# Replacements in a minibinder against a DUF1783-domain-containing protein

The target was a DUF1783-domain-containing protein from Agaricomycotina.

Target sequence: MNAERLSSSVVQQLSSRLKLDPRLVPVLGERVRLEPRWWALGEPYISGAVNLLQGNVDVSFRIQGSRGKGTLYFTSIRQEKGAPFTILRFKVICDDGTVVSLLPNES

Starting binder: SRREAMNQIQILIFAYMLGFLLADDLGETEEYLREMFESILAVIRRYRLSRRERREALRLARRHWMDLFRENDPDGEARRIFERLFRRAWREVN

Computed backbone of the complex, before any changes:
């Protein structure tokens, strides 16, 4: 497994977790996606740092579905190339106040 | 600063890759990818990146998107659109 595949793997795992979590569907609805043009509106809905070569990710940004919107928080790190990723933060804070933790040990 | 610009560009790449995977039907793949490249170019202009830095930013996007397409573009359509848009953006920064 080489460096150019690591960011894709993290993104795919994140996508799968977001699509499959049954607690998000009642609040956000279907077709959960990033808010269109969130970066162009001057609002800081996205923040953090991404090291695509190391594969470390620390981001937050807006997402929306057919029923509502929320803010995704995701942090993962890797001790060294080839090591498994550790997820440090993984949750959605919905605009209605609902908090859904997506951490593996908080199912 | 240059580090600040590259950080923003990496976040943009990550966000657009995630959105690509989250969408079951983007509807308009070309418009979506064009928006990403326009966003990257906007950061390049805002921070007045050098030619080397502009090339680095575009190559970074290409590296990660090509990796994404290996598993998520079975008919090659999005890859071809990306490559065309990449070449356009490349000409604009050189």
């Amino acid at each position: 497994m080489n460096a150019e595949r690591l960011s894709s793997s993290v993104v795919q795992q994140l996508s799968s977790r977001l699509k499959l979590d049954p607690r998000l569907v009642p609040v956000l609805g279907e077709r959960v996606r990033l808010e269109p043009r969130w970066w162009a509106l001057g609002e800081p809905y996205i923040s953090g740092a991404v090291n695509l070569l190391q594969g470390n990710v620390d981001v937050s940004f807006r997402i929306q579905g057919s029923r509502g919107k929320g803010t995704l928080y995701f942090t993962s790190i890797r001790q060294e190339k080839g090591a498994p990723f550790t997820i440090l933060r993984f949750k959605v804070i919905c605009d209605d106040g609902t908090v859904v933790s997506l951490l593996p040990n908080e199912s | 600063s240059r580090r600040e610009a590259m950080n923003q560009i990496q976040i943009l790449i990550f966000a657009y890759m995630l959105g690509f995977l989250l969408a079951d039907d983007l509807g308009e793949t070309e418009e979506y990818l064009r928006e990403m490249f326009e966003s990257i170019l906007a950061v390049i202009r805002r921070y007045r990146l050098s030619r080397r830095e502009r090339r680095e930013a575009l190559r970074l996007a290409r590296r990660h998107w090509m990796d994404l397409f290996r598993e998520n573009d079975p008919d090659g359509e999005a890859r071809r659109i990306f490559e065309r848009l990449f070449r356009r953006a490349w000409r604009e920064v050189n």

Nothing was measured experimentally; all structures and binding effects are computational predictions.

## L21->N

The L21->N mutant was predicted to bind much worse than the starting design, which remained the reference. In the binder's first helix, L21 had rested against target V11, Q12 and S15, with a backbone hydrogen bond to K19. The mutant could not be placed reliably, perhaps because a polar amide covers this patch poorly.

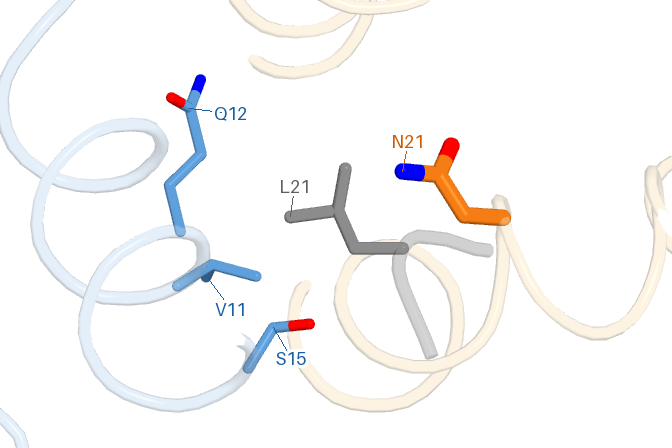
L21->N on the reference pose, with the old side chain gray, the new one orange, and target V11, Q12 and S15 blue. Only one of the repeated predictions is pictured each time, with dashes for its possible hydrogen bonds; the text goes by what most predictions agree on, which may be fewer bonds.

## T29->V

Predicted binding was much stronger with T29->V, and this mutant became the reference. Neither residue at this second-helix position touched the target consistently. Elsewhere, binder I11, F14 and A15 gained packing against target V59, V10 and F61, respectively, while contacts with target E4, Q12 and K19 were lost. Exchanging a hydroxyl for a methyl may have helped indirectly, by adjusting the binder's helices.

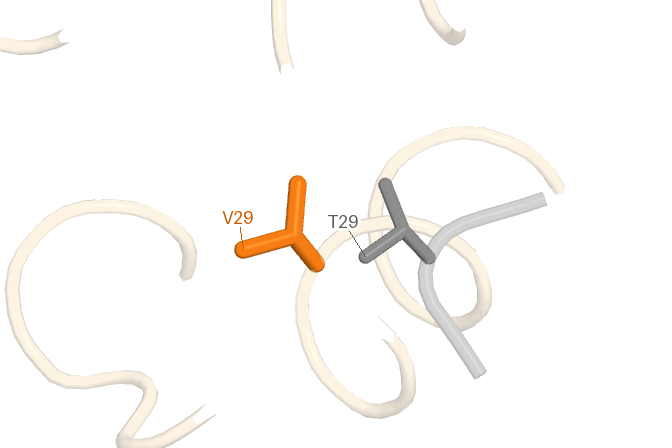
T29->V, with no target residue near enough to draw.

## I13->L + D24->E

The I13->L + D24->E mutant was a far poorer predicted binder. Binder I13 had touched target L52, and loop residue D24 had formed a salt bridge with target R33. Although both replacements preserved chemical character, no dependable binding arrangement emerged, and their effects could not be separated.

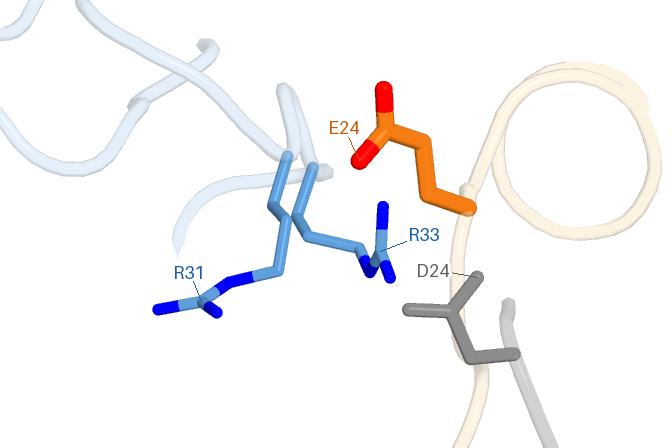
D24->E on the reference pose, beside target R31 and R33.

## Y16->W + M17->R

Together, Y16->W + M17->R made predicted binding much weaker. The original first-helix residues had packed against target L34 and V11, respectively, whereas the mutant's placement was uncertain. Either a bulkier ring or a charge beside nonpolar V11 could have been responsible.

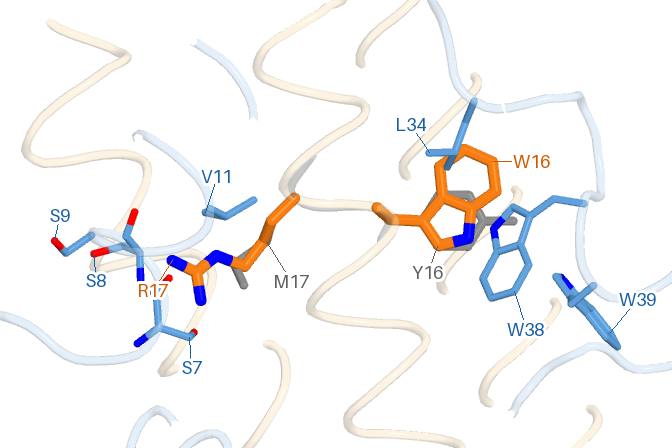
Y16->W + M17->R on the reference pose, near target V11, L34, W38 and W39.

## E35->D

With E35->D, the binder was predicted to bind much worse. E35, in the second helix, had lain against target R37 and hydrogen-bonded to its backbone. Aspartate, one methylene shorter, apparently could not reach. The binder shifted and lost packing against target W38 and W39.

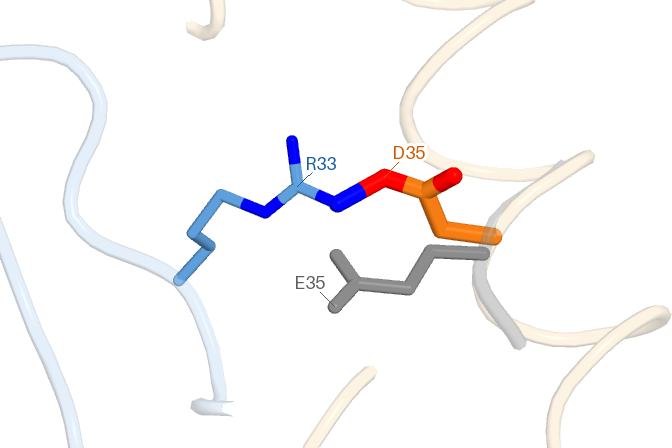
E35->D near target R33, with the reference superimposed on the mutant's pose.

## E71->A

E71->A gave a much poorer predicted binder. Third-helix E71 had packed against target R5 and formed a salt bridge with it, while the small, neutral alanine made no lasting contact. Losing this attachment may explain why the binder moved, separating its I11 and A15 from target I46 and W38.

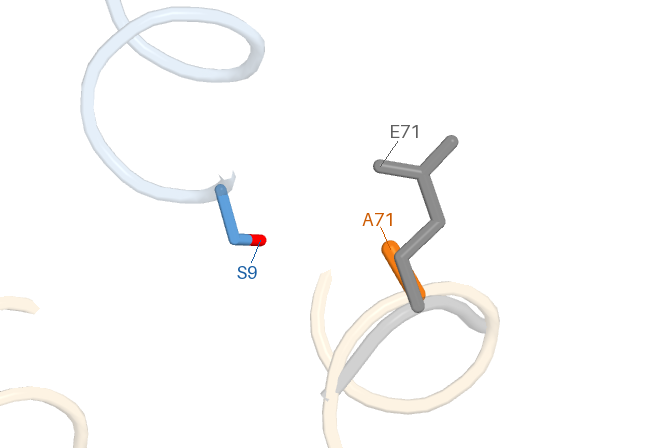
E71->A near target S9, with the reference superimposed on the mutant's pose.

## I11->T + I13->L

Predicted binding was essentially unchanged by I11->T + I13->L, and the pair was not kept. Binder T11 still met target I46 and V50, though not V59, and L13 preserved the contact with target L52. Threonine's branched shape may have partly substituted for isoleucine. The tolerance of L13 here cast suspicion on D24->E in the earlier pair, without proving it responsible.

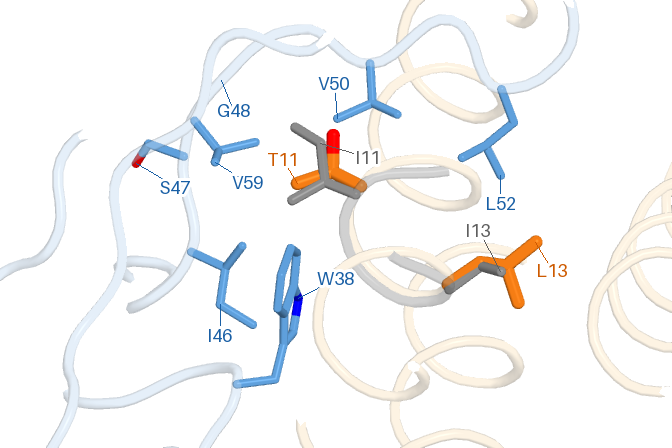
I11->T + I13->L among target I46, V50, L52 and V59.

## Y32->N

Predicted binding became far weaker after Y32->N. From the second helix, Y32 had both packed against target L34 and hydrogen-bonded to its backbone. Asparagine probably lacked the reach and ring surface to do the same, and the mutant had no well-defined position on the target.

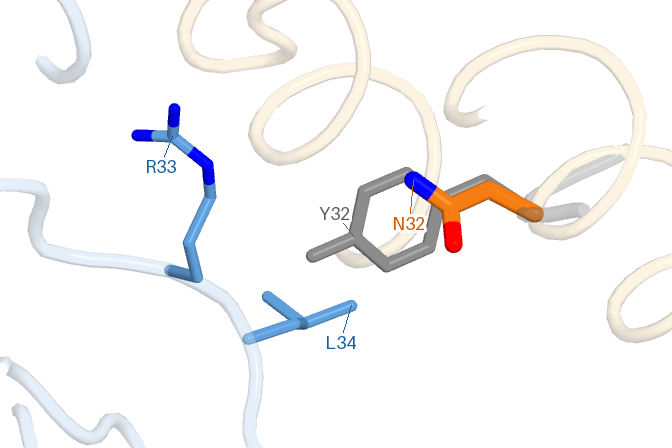
Y32->N on the reference pose, beside target R33 and L34.

## H64->F

The H64->F mutant was a better predicted binder and became the reference, retaining V29. Third-helix H64 had hydrogen-bonded to target S7 and touched L52 and L53. Phenylalanine gave up the bond but kept both leucine contacts and added packing against target A3, E4 and S7, suggesting that this site favored a larger nonpolar ring. Neighboring binder R63 also gained a salt bridge to target E4.

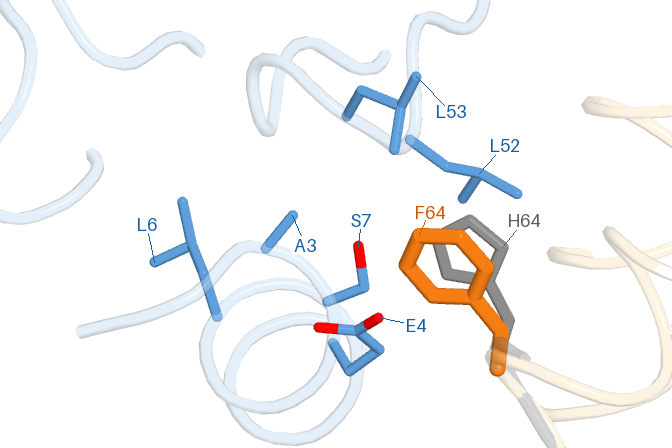
H64->F among target A3, E4, S7, L52 and L53.

## Q8->F + L22->D

Combining Q8->F + L22->D in the first helix produced much weaker predicted binding. Q8 had only grazed target I46, while F8 met P44. Binder D22 gained a salt bridge to target K19 and a hydrogen bond to the V32 backbone, but surrendered leucine's contacts with S15, L18 and R33. The polar bonds may not have repaid the lost packing, although F8 could also have contributed.

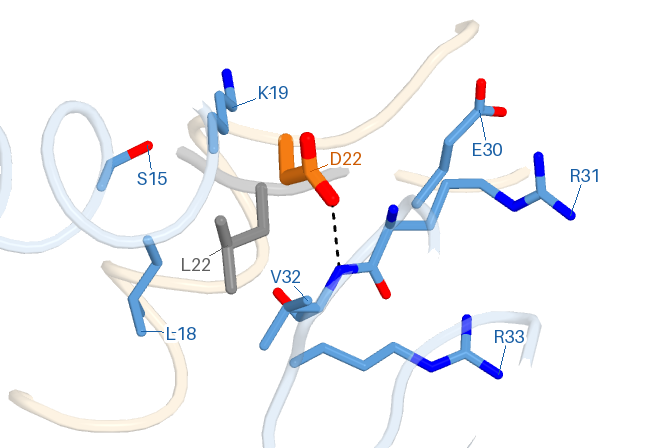
L22->D among target S15, L18, K19, V32 and R33.

## E35->K

The charge reversal E35->K was predicted to bind far worse. Glutamate had hydrogen-bonded to the backbone of target R37; with lysine, no reliable complex was obtained. Taken with E35->D, this suggested a need for both glutamate's length and its hydrogen-bond-accepting carboxylate.

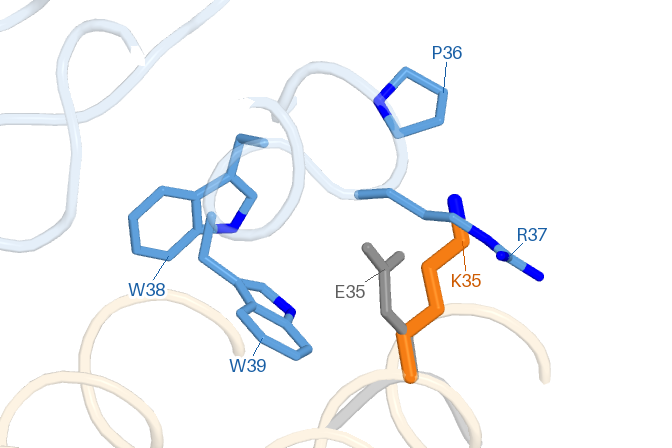
E35->K on the reference pose, near target P36, R37, W38 and W39.

## D67->N + L68->Y

A much poorer predicted binder resulted from D67->N + L68->Y in the third helix. N67 kept the hydrogen bond to target S8 but lost the E4 packing and R5 salt bridge. Binder position 68 exchanged target S8 for Q12. The lost contacts or tyrosine's bulk might have mattered, but neither replacement was isolated.

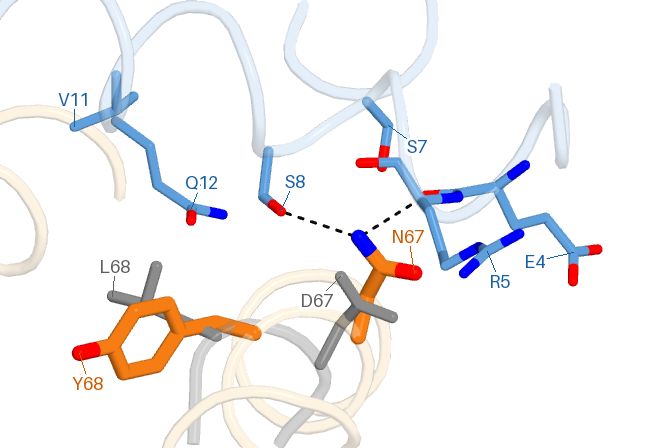
D67->N + L68->Y beside target E4, R5, S8 and Q12.

## A23->L

Predicted binding was much weaker for A23->L. Leucine in this binder loop packed against target R33, which alanine had scarcely reached. However, binder L22 lost its backbone hydrogen bond to R33, and binder E28 lost salt bridges to target R31 and R33. The added bulk seemingly disrupted a more valuable polar network.

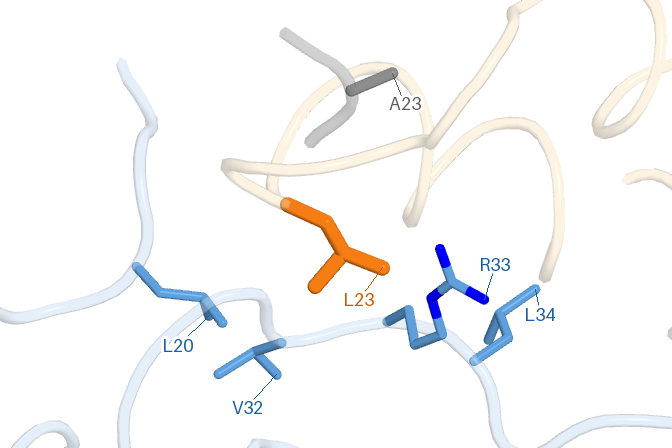
A23->L near target V32, R33 and L34, with the reference superimposed on the mutant's pose.

## A15->V + D67->E

The A15->V + D67->E mutant was predicted to bind better, and both replacements joined the reference. First-helix A15 had touched only target W38, whereas valine also reached L34 and F61. Binder L12 and Y16 gained contacts with W38 too. E67 lay against target E4 and R5 without aspartate's salt bridge or S8 hydrogen bond. Fuller hydrophobic packing was a plausible explanation, but the gain could be assigned only to the pair.

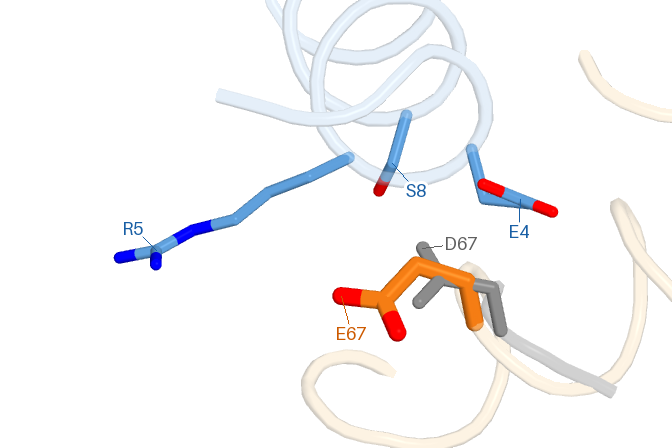
D67->E beside target E4, R5 and S8.

## L21->S + R46->E

With L21->S + R46->E, predicted binding was far weaker. Serine lost leucine's contacts with target V11, Q12, S15 and K19, echoing the earlier polar replacement there. Reversing the charge of second-helix R46 removed its salt bridge to target E43. Either loss could have been costly.

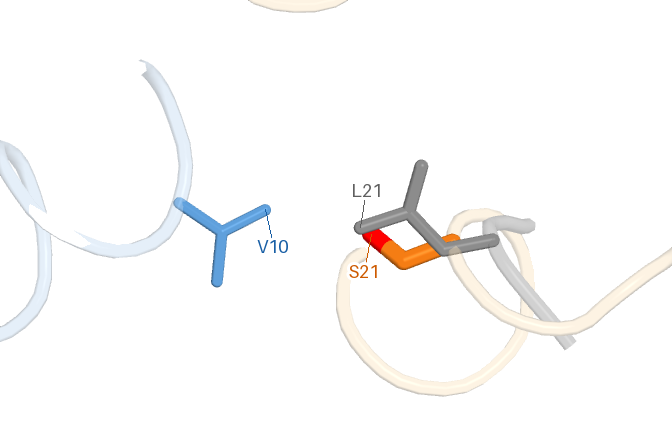
L21->S near target V10, with the reference superimposed on the mutant's pose.

## Q8->R + Y32->K

Q8->R + Y32->K yielded a far poorer predicted binder. Binder Q8 had packed against target I46 and Y32 had held target L34, but neither new residue engaged the target steadily, and the binder shifted. The result agreed with a need for tyrosine at position 32, although R8 may have shared responsibility.

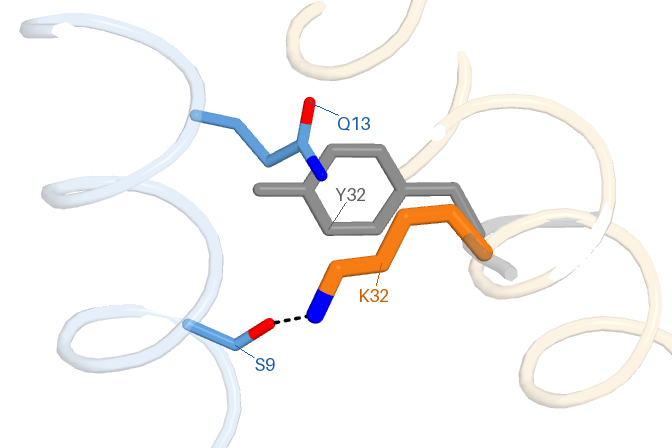
Y32->K near target S9 and Q13, with the reference superimposed on the mutant's pose.

## E67->R

E67->R left predicted binding about the same, so the reference kept glutamate. Arginine likewise packed against target E4 and R5, despite bringing a positive charge close to R5. Packing by a long side chain therefore appeared more important here than its charge.

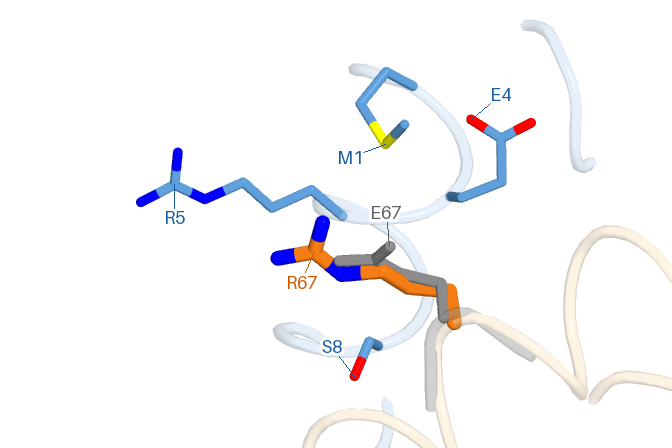
E67->R near target M1, E4, R5 and S8.

## I11->V

The I11->V mutant was predicted to bind about as well as the reference and was not adopted. Valine retained target I46 and V50 and added A49, while losing G48 and V59. As with threonine, a smaller branched residue seemed sufficient.

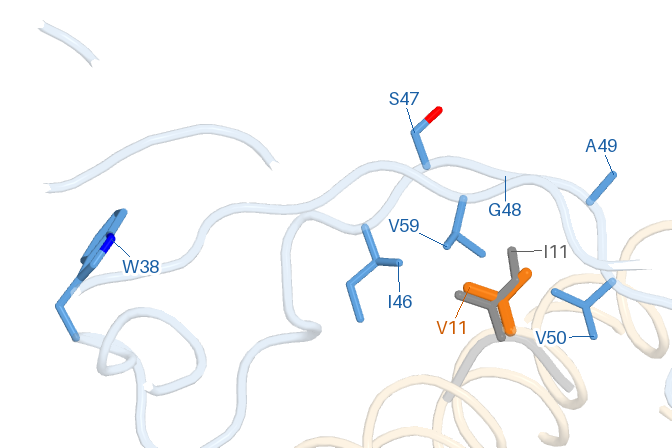
I11->V among target I46, G48, A49, V50 and V59.

## A15->V + T29->V + H64->F + D67->E

The best design carried these four replacements and was predicted to bind much better than the starting binder.

Final sequence: SRREAMNQIQILIFVYMLGFLLADDLGEVEEYLREMFESILAVIRRYRLSRRERREALRLARRFWMELFRENDPDGEARRIFERLFRRAWREVN

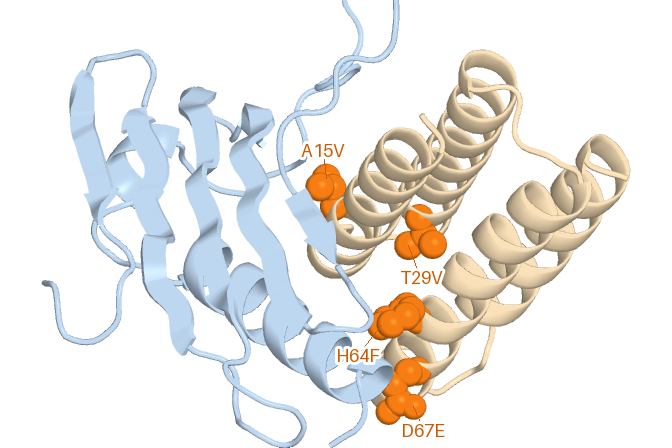
The final complex, with the target pale blue, the binder pale orange, and the side chains changed from the start as orange spheres.

The predictions favored a hydrophobic first helix, with binder F14, V15 and L18 covering target V11, L14, L34, W38 and F61, and with leucines at 21 and 22. Binder N7 and Q10, never varied, supplied hydrogen bonds to the target backbone. In the second helix, the preferred residues were valine at 29, apparently acting indirectly, and tyrosine at 32 and glutamate at 35, although E35 had no steady contact in the final model. Acidic D24 and E28 paired with target R31 and R33, and R46 with target E43. Phenylalanine was favored over histidine at 64, against target L52 and L53.

Binder position 11 tolerated smaller branched residues, and position 67 accepted a long side chain of either charge. The predictions argued against small polar residues at 21, extra bulk at 23, loss of the ring at 32, a shorter or positive residue at 35, and truncation of E71. Mutants with a charge at 17 or 22 were also disfavored, though each carried a second replacement.